# A nanobody against a bacterial ArsR-type helix-turn-helix protein

The target, a bacterial HTH arsR-type domain-containing protein (possibly one domain of it): MELNEKLFKALANKTRLEILRWLKDPENEIHVPTCVPISEEIKDYGGVCVSDLVNQSGLAQSTVSSYLNLLVEADLLIAVRHGKWTFYRRNEVAIQKLGALIKEEL

The starting nanobody, a VHH of 116 residues: QVQLVESGGGLVQPRGSLRLSCAASGFLSDFMFVSWYRQAPGKEREMVSTIRIEDGKTNYSDSVKGRFTISRDNAKNTVYLHMNSLKPEDTAVYYCNAKEQYSNPWGQGTQVTVSS

In silico complex, binder last:
């Protein structure tokens, strides 16, 4: 991970910051009705489904997918595939490194 | 968007049985999960049962465990809720909900009334 324009552009959006915050404690932050409890989704798949984030944000599916891709490209999220479905969780190691880099280099 | 249509609701006596159907306009294999929810008058919508489509793993709320069974027929793209030992407190509108990659479609609901 490097401090670069791509990383800061990925963070420079209210909803992308909210996604990072929701995924820090998804069982308590995500309040949409789901077919299965968020805890079971994380246990079974290692992350939160795109559809839950679409519902939570109230944004279009294509916008949320684009935001998730930007966060993955910036190494802030991890995408986990299960068949044709993709689940997302925070890259906690990378986010901790980001904090250290900001302190040291800025 | 895939449509879900519930059917099979009706009026039933206590300790009676009903089978609800949730027919999808597309393939069940396109879903991760299908769930039944219910909403009684003046109450919040609550999860009743869910089934994971890829392997058939099921979950039930405590209020229906041992009385209700969720199942599926992939050839008919339909999920069922077999309701046994019905009680007046099971009276509600029952909704089908599915989870897919980008959306969580809902059916329009079917009324179940258990007369006392």
């Amino acid at each position: 991970m490097e401090l670069n324009e791509k990383l800061f552009k990925a963070l420079a959006n209210k909803t992308r910051l909210e996604i990072l915050r929701w995924l820090k404690d998804p069982e308590n932050e995500i309040h949409v009705p789901t077919c299965v409890p968020i805890s079971e989704e994380i246990k079974d798949y290692g992350g939160v489904c795109v559809s839950d984030l679409v519902n939570q944000s109230g944004l279009a599916q294509s916008t949320v997918s684009s935001y998730l891709n930007l966060l993955v490209e910036a190494d802030l999220l991890i995408a986990v595939r299960h068949g044709k479905w993709t689940f997302y969780r925070r890259n906690e190691v990378a986010i901790q490194k980001l904090g250290a880099l900001i302190k040291e280099e800025l | 968007q895939v449509q879900l249509v519930e059917s099979g609701g009706g009026l039933v006596q206590p300790r009676g049985s009903l089978r609800l159907s949730c027919a999808a306009s597309g393939f069940l294999s396109d879903f991760m999960f299908v769930s039944w929810y219910r909403q009684a008058p003046g109450k919040e919508r609550e999860m009743v049962s869910t089934i994971r489509i890829e392997d058939g793993k099921t979950n039930y709320s405590d209020s229906v465990k041992g009385r209700f069974t969720i199942s599926r027929d992939n050839a008919k793209n339909t999920v069922y809720l077999h309701m046994n030992s019905l009680k007046p407190e099971d009276t509600a509108v029952y909704y089908c909900n599915a989870k897919e990659q980008y959306s969580n479609p809902w059916g329009q609901g079917t009324q179940v009334t258990v007369s006392s």

Residues are numbered sequentially along each chain, not by an antibody scheme. All structures and binding changes here came from a computational model, and none was measured.

The site on the target combined a loop from Pro33 to Val36, helical stretches bearing Glu40, Glu41, Asp44, Tyr45 and Asp52, and strands bearing His82, Trp85 and Phe87. The nanobody's CDR1 initially spanned the loop and the strands, CDR2 reached the target's Asp44 and His82, and CDR3 ran alongside the target's Val50 and Ser51.

## The CDR2 edge and the CDR3 loop

The first candidate, R52A, removed a CDR2 arginine that formed a salt bridge with the target's Asp44. It scored below the starting design and was dropped. The model could not place it reliably, so no new contacts could be read, but losing the charge pair was a plausible cause.

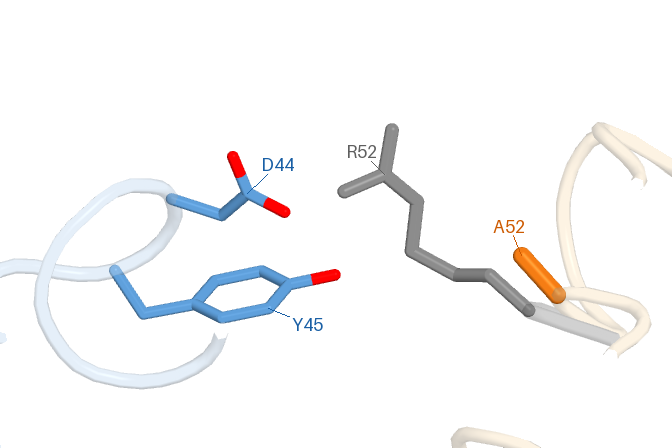
Close-up of R52A with the target's Asp44 and Tyr45, showing the old side chain in gray, the new one in orange and target residues in blue. Here and below, any dashes link polar atoms that lie close in one sampled model; the text goes by what most predictions agree on, which may be fewer bonds.

In CDR3, S103Y replaced a serine that only grazed the target's Ser51. The candidate scored about level with the starting design and was not kept. The tyrosine brushed the target's Ser51 and Gln61, apparently too lightly to matter.

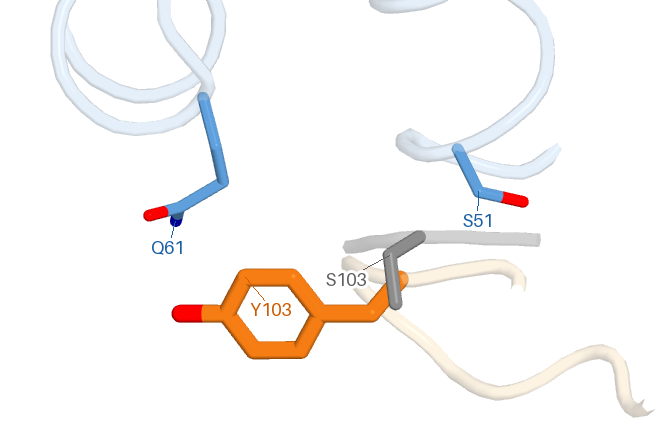
Close-up of S103Y with the target's Ser51 and Gln61.

E100L changed a CDR3 glutamate whose backbone hydrogen-bonded to the target's Ser51. It was predicted to be harmless but no help, and was set aside. Leucine kept that bond, which needs no particular side chain, while the nanobody's framework Tyr37 gained contacts with the target's Pro33 to Cys35.

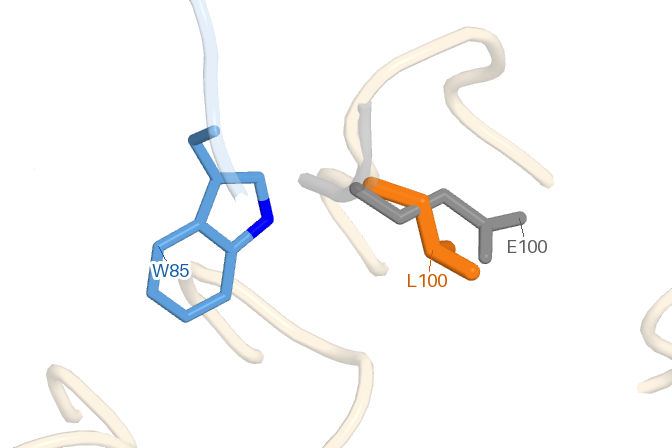
Close-up of E100L with the target's Trp85.

The nanobody's Asn104, also in CDR3, lay loosely against the target's Ser51, Asp52 and Asn55. The mutation N104T was predicted to strengthen binding, and this candidate became the best design so far. Threonine hydrogen-bonded to the target's Asn55, suggesting that a short, well-placed polar group was worth more than glancing contacts.

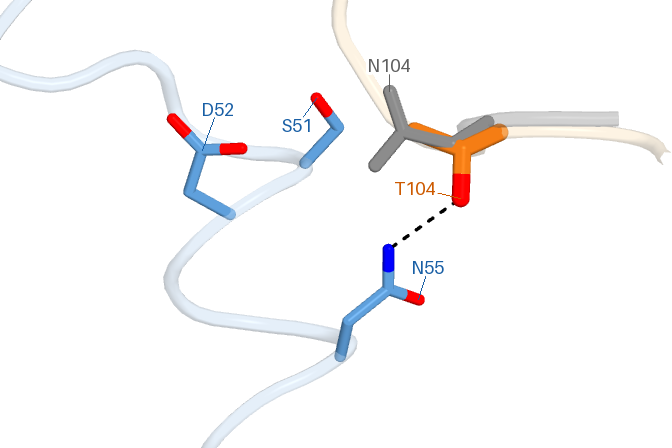
Close-up of N104T with the target's Ser51, Asp52 and Asn55.

## The target's acidic patch and its neighbours

F33R altered a CDR1 phenylalanine that rested against the target's Cys35 and Val36. By the model, this candidate was more likely to bind, so the arginine joined Thr104 in the best design so far. It still touched the target's Val36 and added a salt bridge to Glu41. Elsewhere, the nanobody's Glu54 gained a hydrogen bond to the target's Tyr45. Arginine's long stem and charged tip probably suited a spot where nonpolar surface bordered acidic residues.

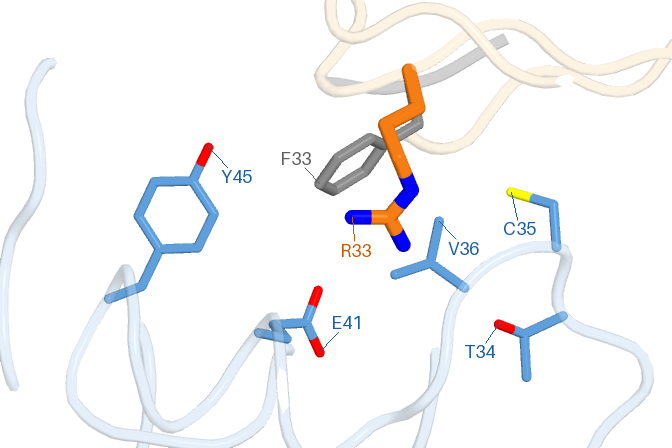
Close-up of F33R with the target's Cys35, Val36, Glu41 and Tyr45.

Y102K replaced the CDR3 tyrosine lying against the target's Val50 and Gln61. It was predicted to be harmful and was discarded. Lysine reached only Gln61, and the nanobody's Arg33 and Tyr37 lost contacts with the target's Val36 and Cys35, respectively. A thin, charged chain presumably covered the valine less well than a ring.

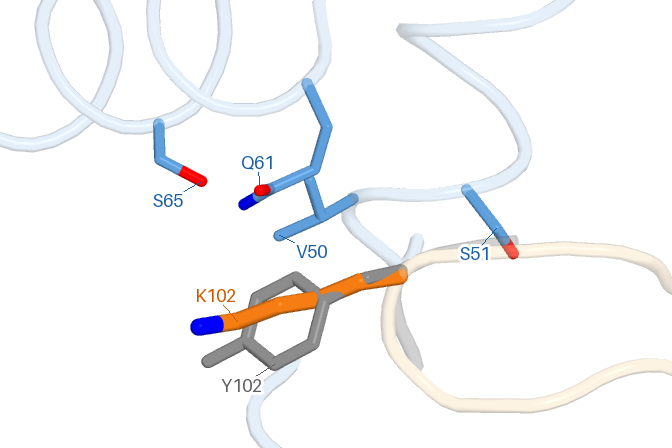
Close-up of Y102K with the target's Val50, Ser51, Gln61 and Ser65.

E100L was tried again in the updated design, where the glutamate still bonded through its backbone to the target's Ser51. Predicted binding was essentially unchanged, and the glutamate stayed. The backbone bond survived. The nanobody's Arg33 gained a salt bridge to the target's Glu40 while contacts with the target's Cys35 were lost, shifts that may have offset each other.

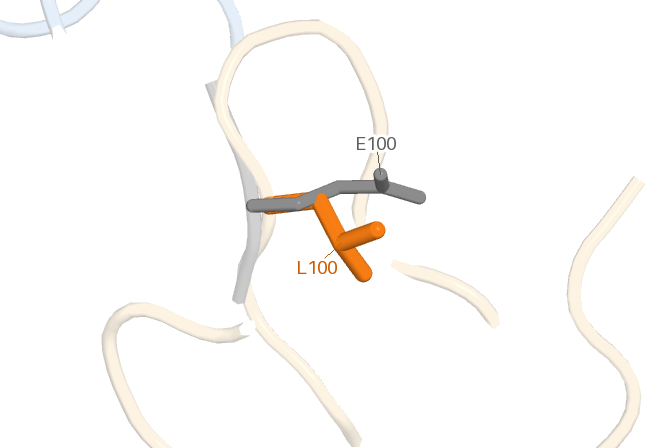
Close-up of E100L, with no target residue near enough to be drawn.

In CDR2, E54D shortened a glutamate that hydrogen-bonded to the target's Tyr45 and His82. The candidate scored below the best design so far. Aspartate kept the bond to Tyr45 but lost the one to His82. Since the charge was the same, reach was the likely issue.

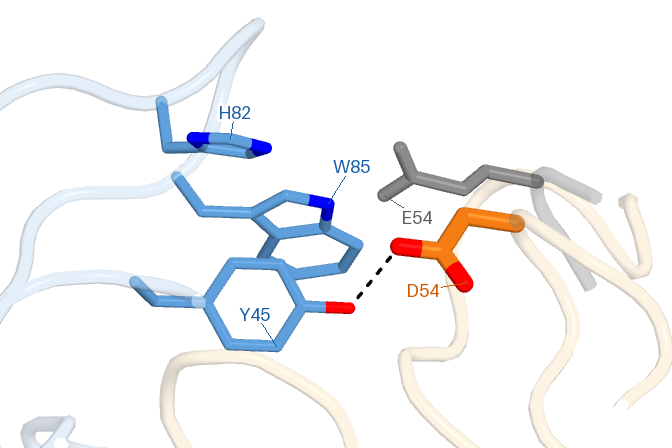
Close-up of E54D with the target's Tyr45, His82 and Trp85.

S103D put an acid in place of the CDR3 serine that skimmed the target's Ser51. This was predicted to weaken binding greatly. The aspartate made only faint contact with the target's Ser51 and Asn55, which did not explain so large a drop. Repulsion from the target's nearby Asp52 was one possibility.

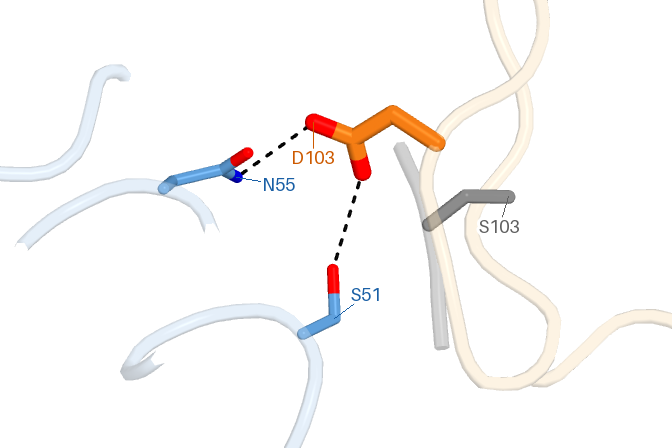
Close-up of S103D with the target's Ser51 and Asn55.

## Around the target's strands and the Thr34 loop

The nanobody's Met32, in CDR1, nestled against the target's Trp85 and Phe87. With M32W, the candidate was far less likely to bind, by the model, and was rejected. No dependable arrangement of the complex emerged. The rigid indole may have been too large for the space beside those rings.

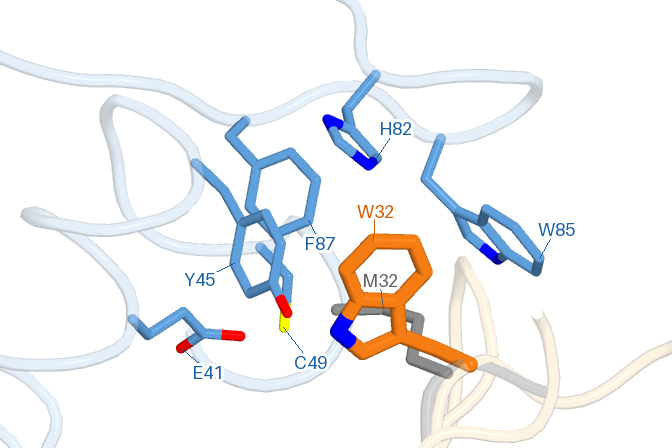
Close-up of M32W with the target's Tyr45, Cys49, Trp85 and Phe87.

E54W exchanged the CDR2 glutamate bonded to the target's Tyr45 and His82 for tryptophan. It scored far below the best design so far, and its position on the target was uncertain. Taken with the aspartate result, this suggested that the position needed a hydrogen-bond acceptor of glutamate's length.

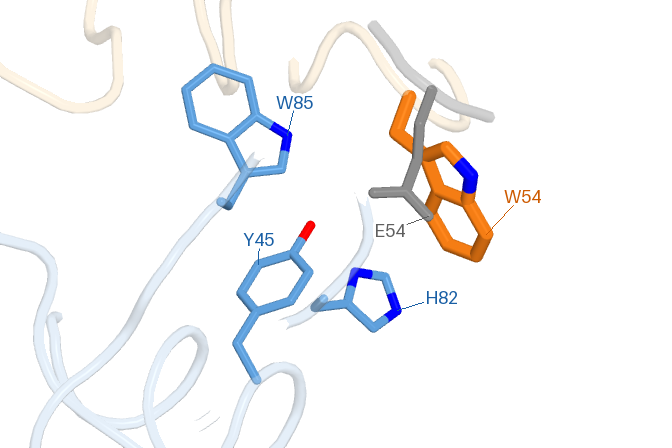
Close-up of E54W with the target's Tyr45, His82 and Trp85.

M32I returned to the methionine beside the target's Trp85 and Phe87. The mutation was predicted to be helpful and was carried forward. Isoleucine kept both contacts and added the target's Cys49, while the nanobody's Arg52 and Glu54 settled against the target's Tyr45 and His82, respectively. A compact, branched hydrophobe probably fitted where tryptophan could not, with less flexibility to lose than methionine.

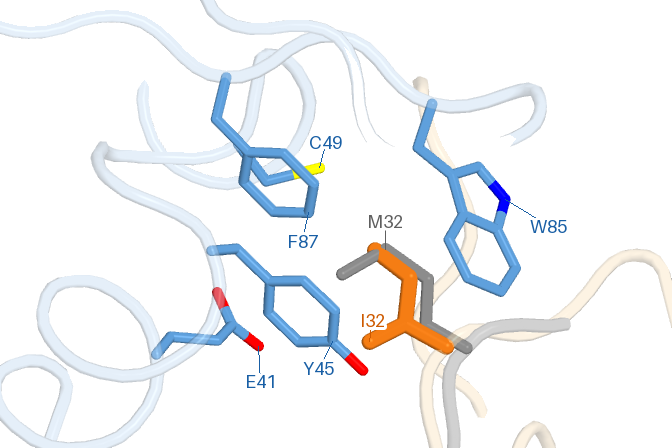
Close-up of M32I with the target's Tyr45, Cys49, Trp85 and Phe87.

S35T added a methyl group to a CDR1 serine that by then only brushed the target's Thr34. The model saw no real difference, and the serine was retained. Threonine made no lasting contact with the target, so the position seemed to contribute little in this design.

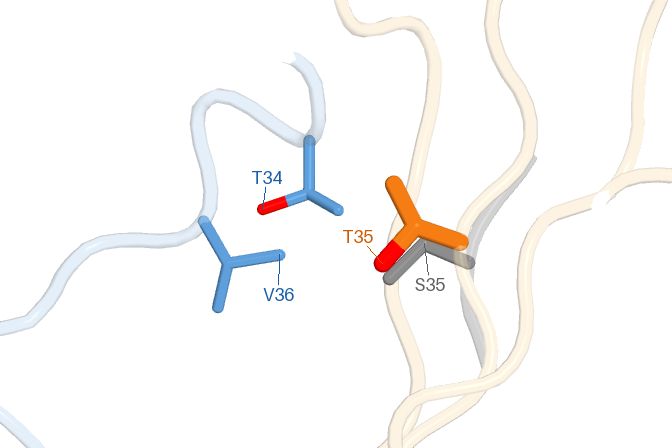
Close-up of S35T with the target's Thr34 and Val36.

The nanobody's Gln101, in CDR3, lay against the target's Trp85, hydrogen-bonded to the backbone of Thr86, and paired backbone to backbone with Ser51. Q101F was predicted to be very harmful and was not adopted. The model found no convincing way to seat this candidate. Phenylalanine has no side-chain group for hydrogen bonding, and its bulk may also have disturbed the backbone pairing.

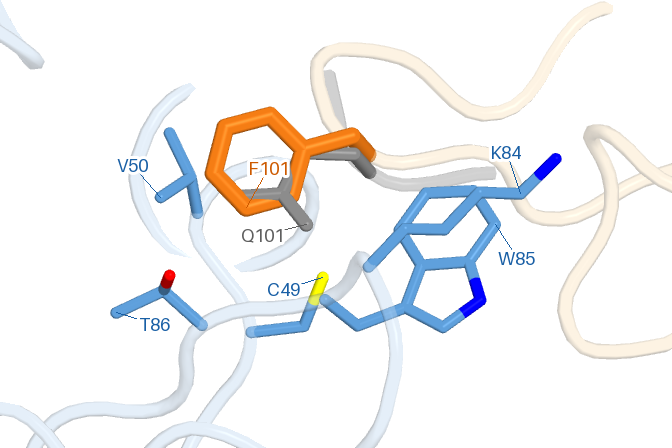
Close-up of Q101F with the target's Val50, Trp85 and Thr86.

## The flanks of the interface

R33K swapped the CDR1 arginine, then salt-bridged to the target's Glu41, for the other strongly basic residue. The candidate was less likely to bind, by the model, so arginine stayed. Lysine kept the salt bridge, but the nanobody's Lys99 lost contact with the target's Cys49, while its Asn59 gained a hydrogen bond to the target's Glu40. Charge alone seemed insufficient, and arginine's length or flat tip may have mattered.

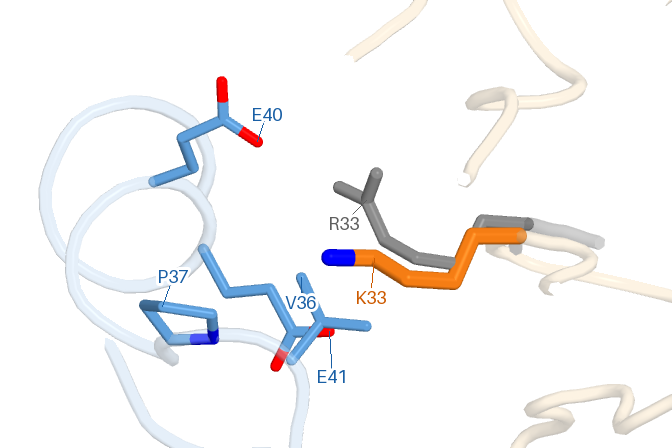
Close-up of R33K with the target's Val36, Glu40 and Glu41.

E100T placed threonine at the CDR3 position whose backbone bonded to the target's Ser51. It was predicted to weaken binding and was dropped. That bond persisted and some contacts appeared elsewhere, but the nanobody's Ile32 and Lys99 both left the target's Cys49, and its Arg52 came away from the target's Tyr45. Because leucine had been tolerated, threonine's branching next to the backbone was a likelier cause than the lost charge.

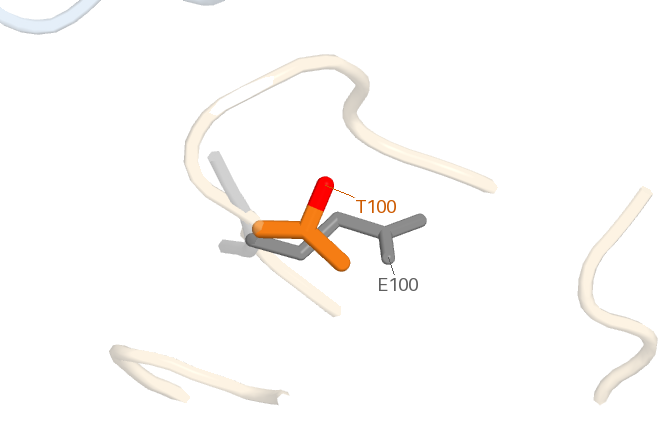
Close-up of E100T, with no target residue near enough to be drawn.

S103Y was revisited in a design now carrying N104T+F33R+M32I, where the serine still only grazed the target's Ser51. This time it scored above the best design so far and took its place. The tyrosine lay against the target's Gln61 and hydrogen-bonded to it. The intervening mutations may have brought the ring into better position, though none could be singled out. A mutation that made no difference in one background could evidently help in another.

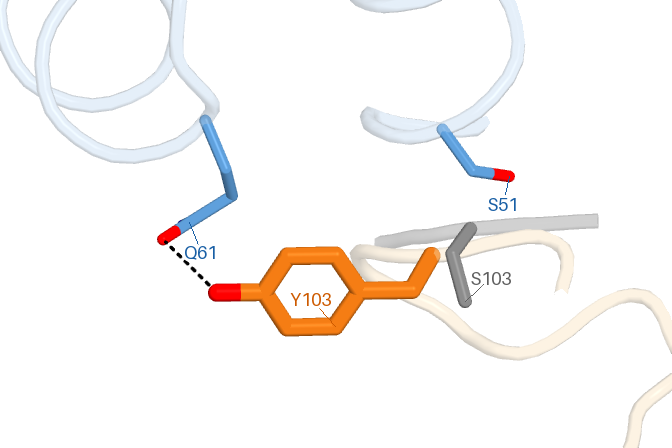
Close-up of S103Y with the target's Ser51 and Gln61.

In CDR2, N59F replaced an asparagine touching the target's Val36. The candidate scored far below the best design so far and was discarded. Phenylalanine still touched that valine, and the nanobody's Thr50 now did too, so the contacts left the drop unexplained.

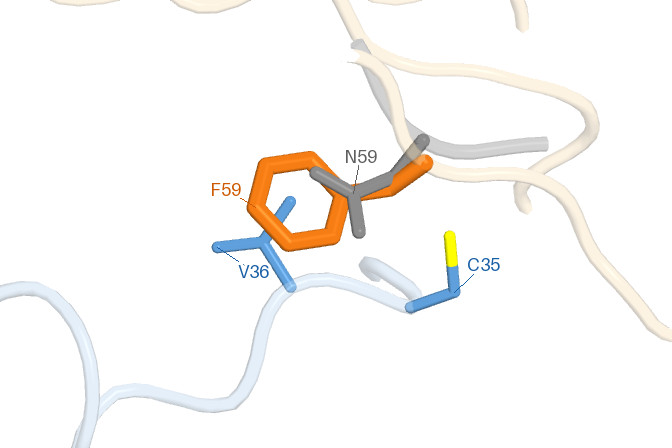
Close-up of N59F with the target's Cys35 and Val36.

F31I changed a CDR1 phenylalanine in marginal contact with the target's Trp85. It was predicted to strengthen binding and was kept. Isoleucine was just as marginal, and the nanobody's Ile32 lost the target's Cys49 while its Arg33 lost the salt bridge to the target's Glu41. The contacts did not account for the gain, which may have come from the shape of CDR1 itself.

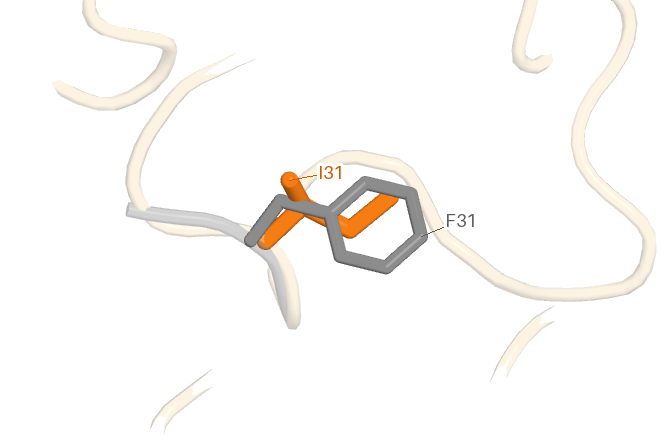
Close-up of F31I, with no target residue near enough to be drawn.

## The whole interface

The best design overall carried F31I+M32I+F33R+S103Y+N104T. It scored far above the starting nanobody, and its interface was modelled with confidence.

Its sequence: QVQLVESGGGLVQPRGSLRLSCAASGFLSDIIRVSWYRQAPGKEREMVSTIRIEDGKTNYSDSVKGRFTISRDNAKNTVYLHMNSLKPEDTAVYYCNAKEQYYTPWGQGTQVTVSS

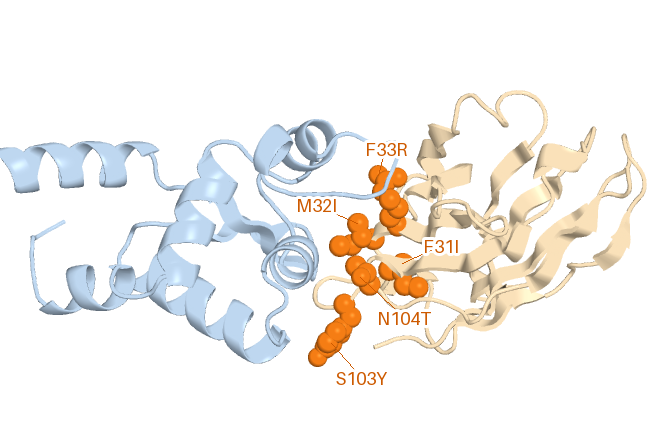
The final complex, with the target in pale blue, the nanobody in pale orange and the side chains that differ from the start as orange spheres.

## What the predictions favored against this target

The predictions favored basic side chains facing the target's acids. In the final model, the nanobody's Arg52 paired with the target's Asp44, Lys57 with Glu40, and Lys99 with Glu41 and Asp52, though of these only Arg52 was tested by mutation. At nanobody position 33, arginine was preferred to phenylalanine or lysine, even though it ended up resting on the target's Val36 without its salt bridge.

Near the target's strands, size and reach appeared decisive. The model favored a compact hydrophobe at nanobody position 32 against the target's Trp85, with isoleucine also at 31. It preferred glutamate at 54 to span the target's Tyr45 and His82, and glutamine at 101 to bond to the backbone of the target's Thr86. Along CDR3, it favored backbone hydrogen bonds to the target's Ser51, tyrosines at 102 and 103 around the target's Gln61, and threonine at 104 for the target's Asn55.

The mutations to avoid, by these predictions, were above all large aromatics at nanobody positions 32, 54, 59 and 101, and aspartate at 103. Smaller penalties came with alanine at 52, aspartate at 54, threonine at 100 and lysine at 33 or 102.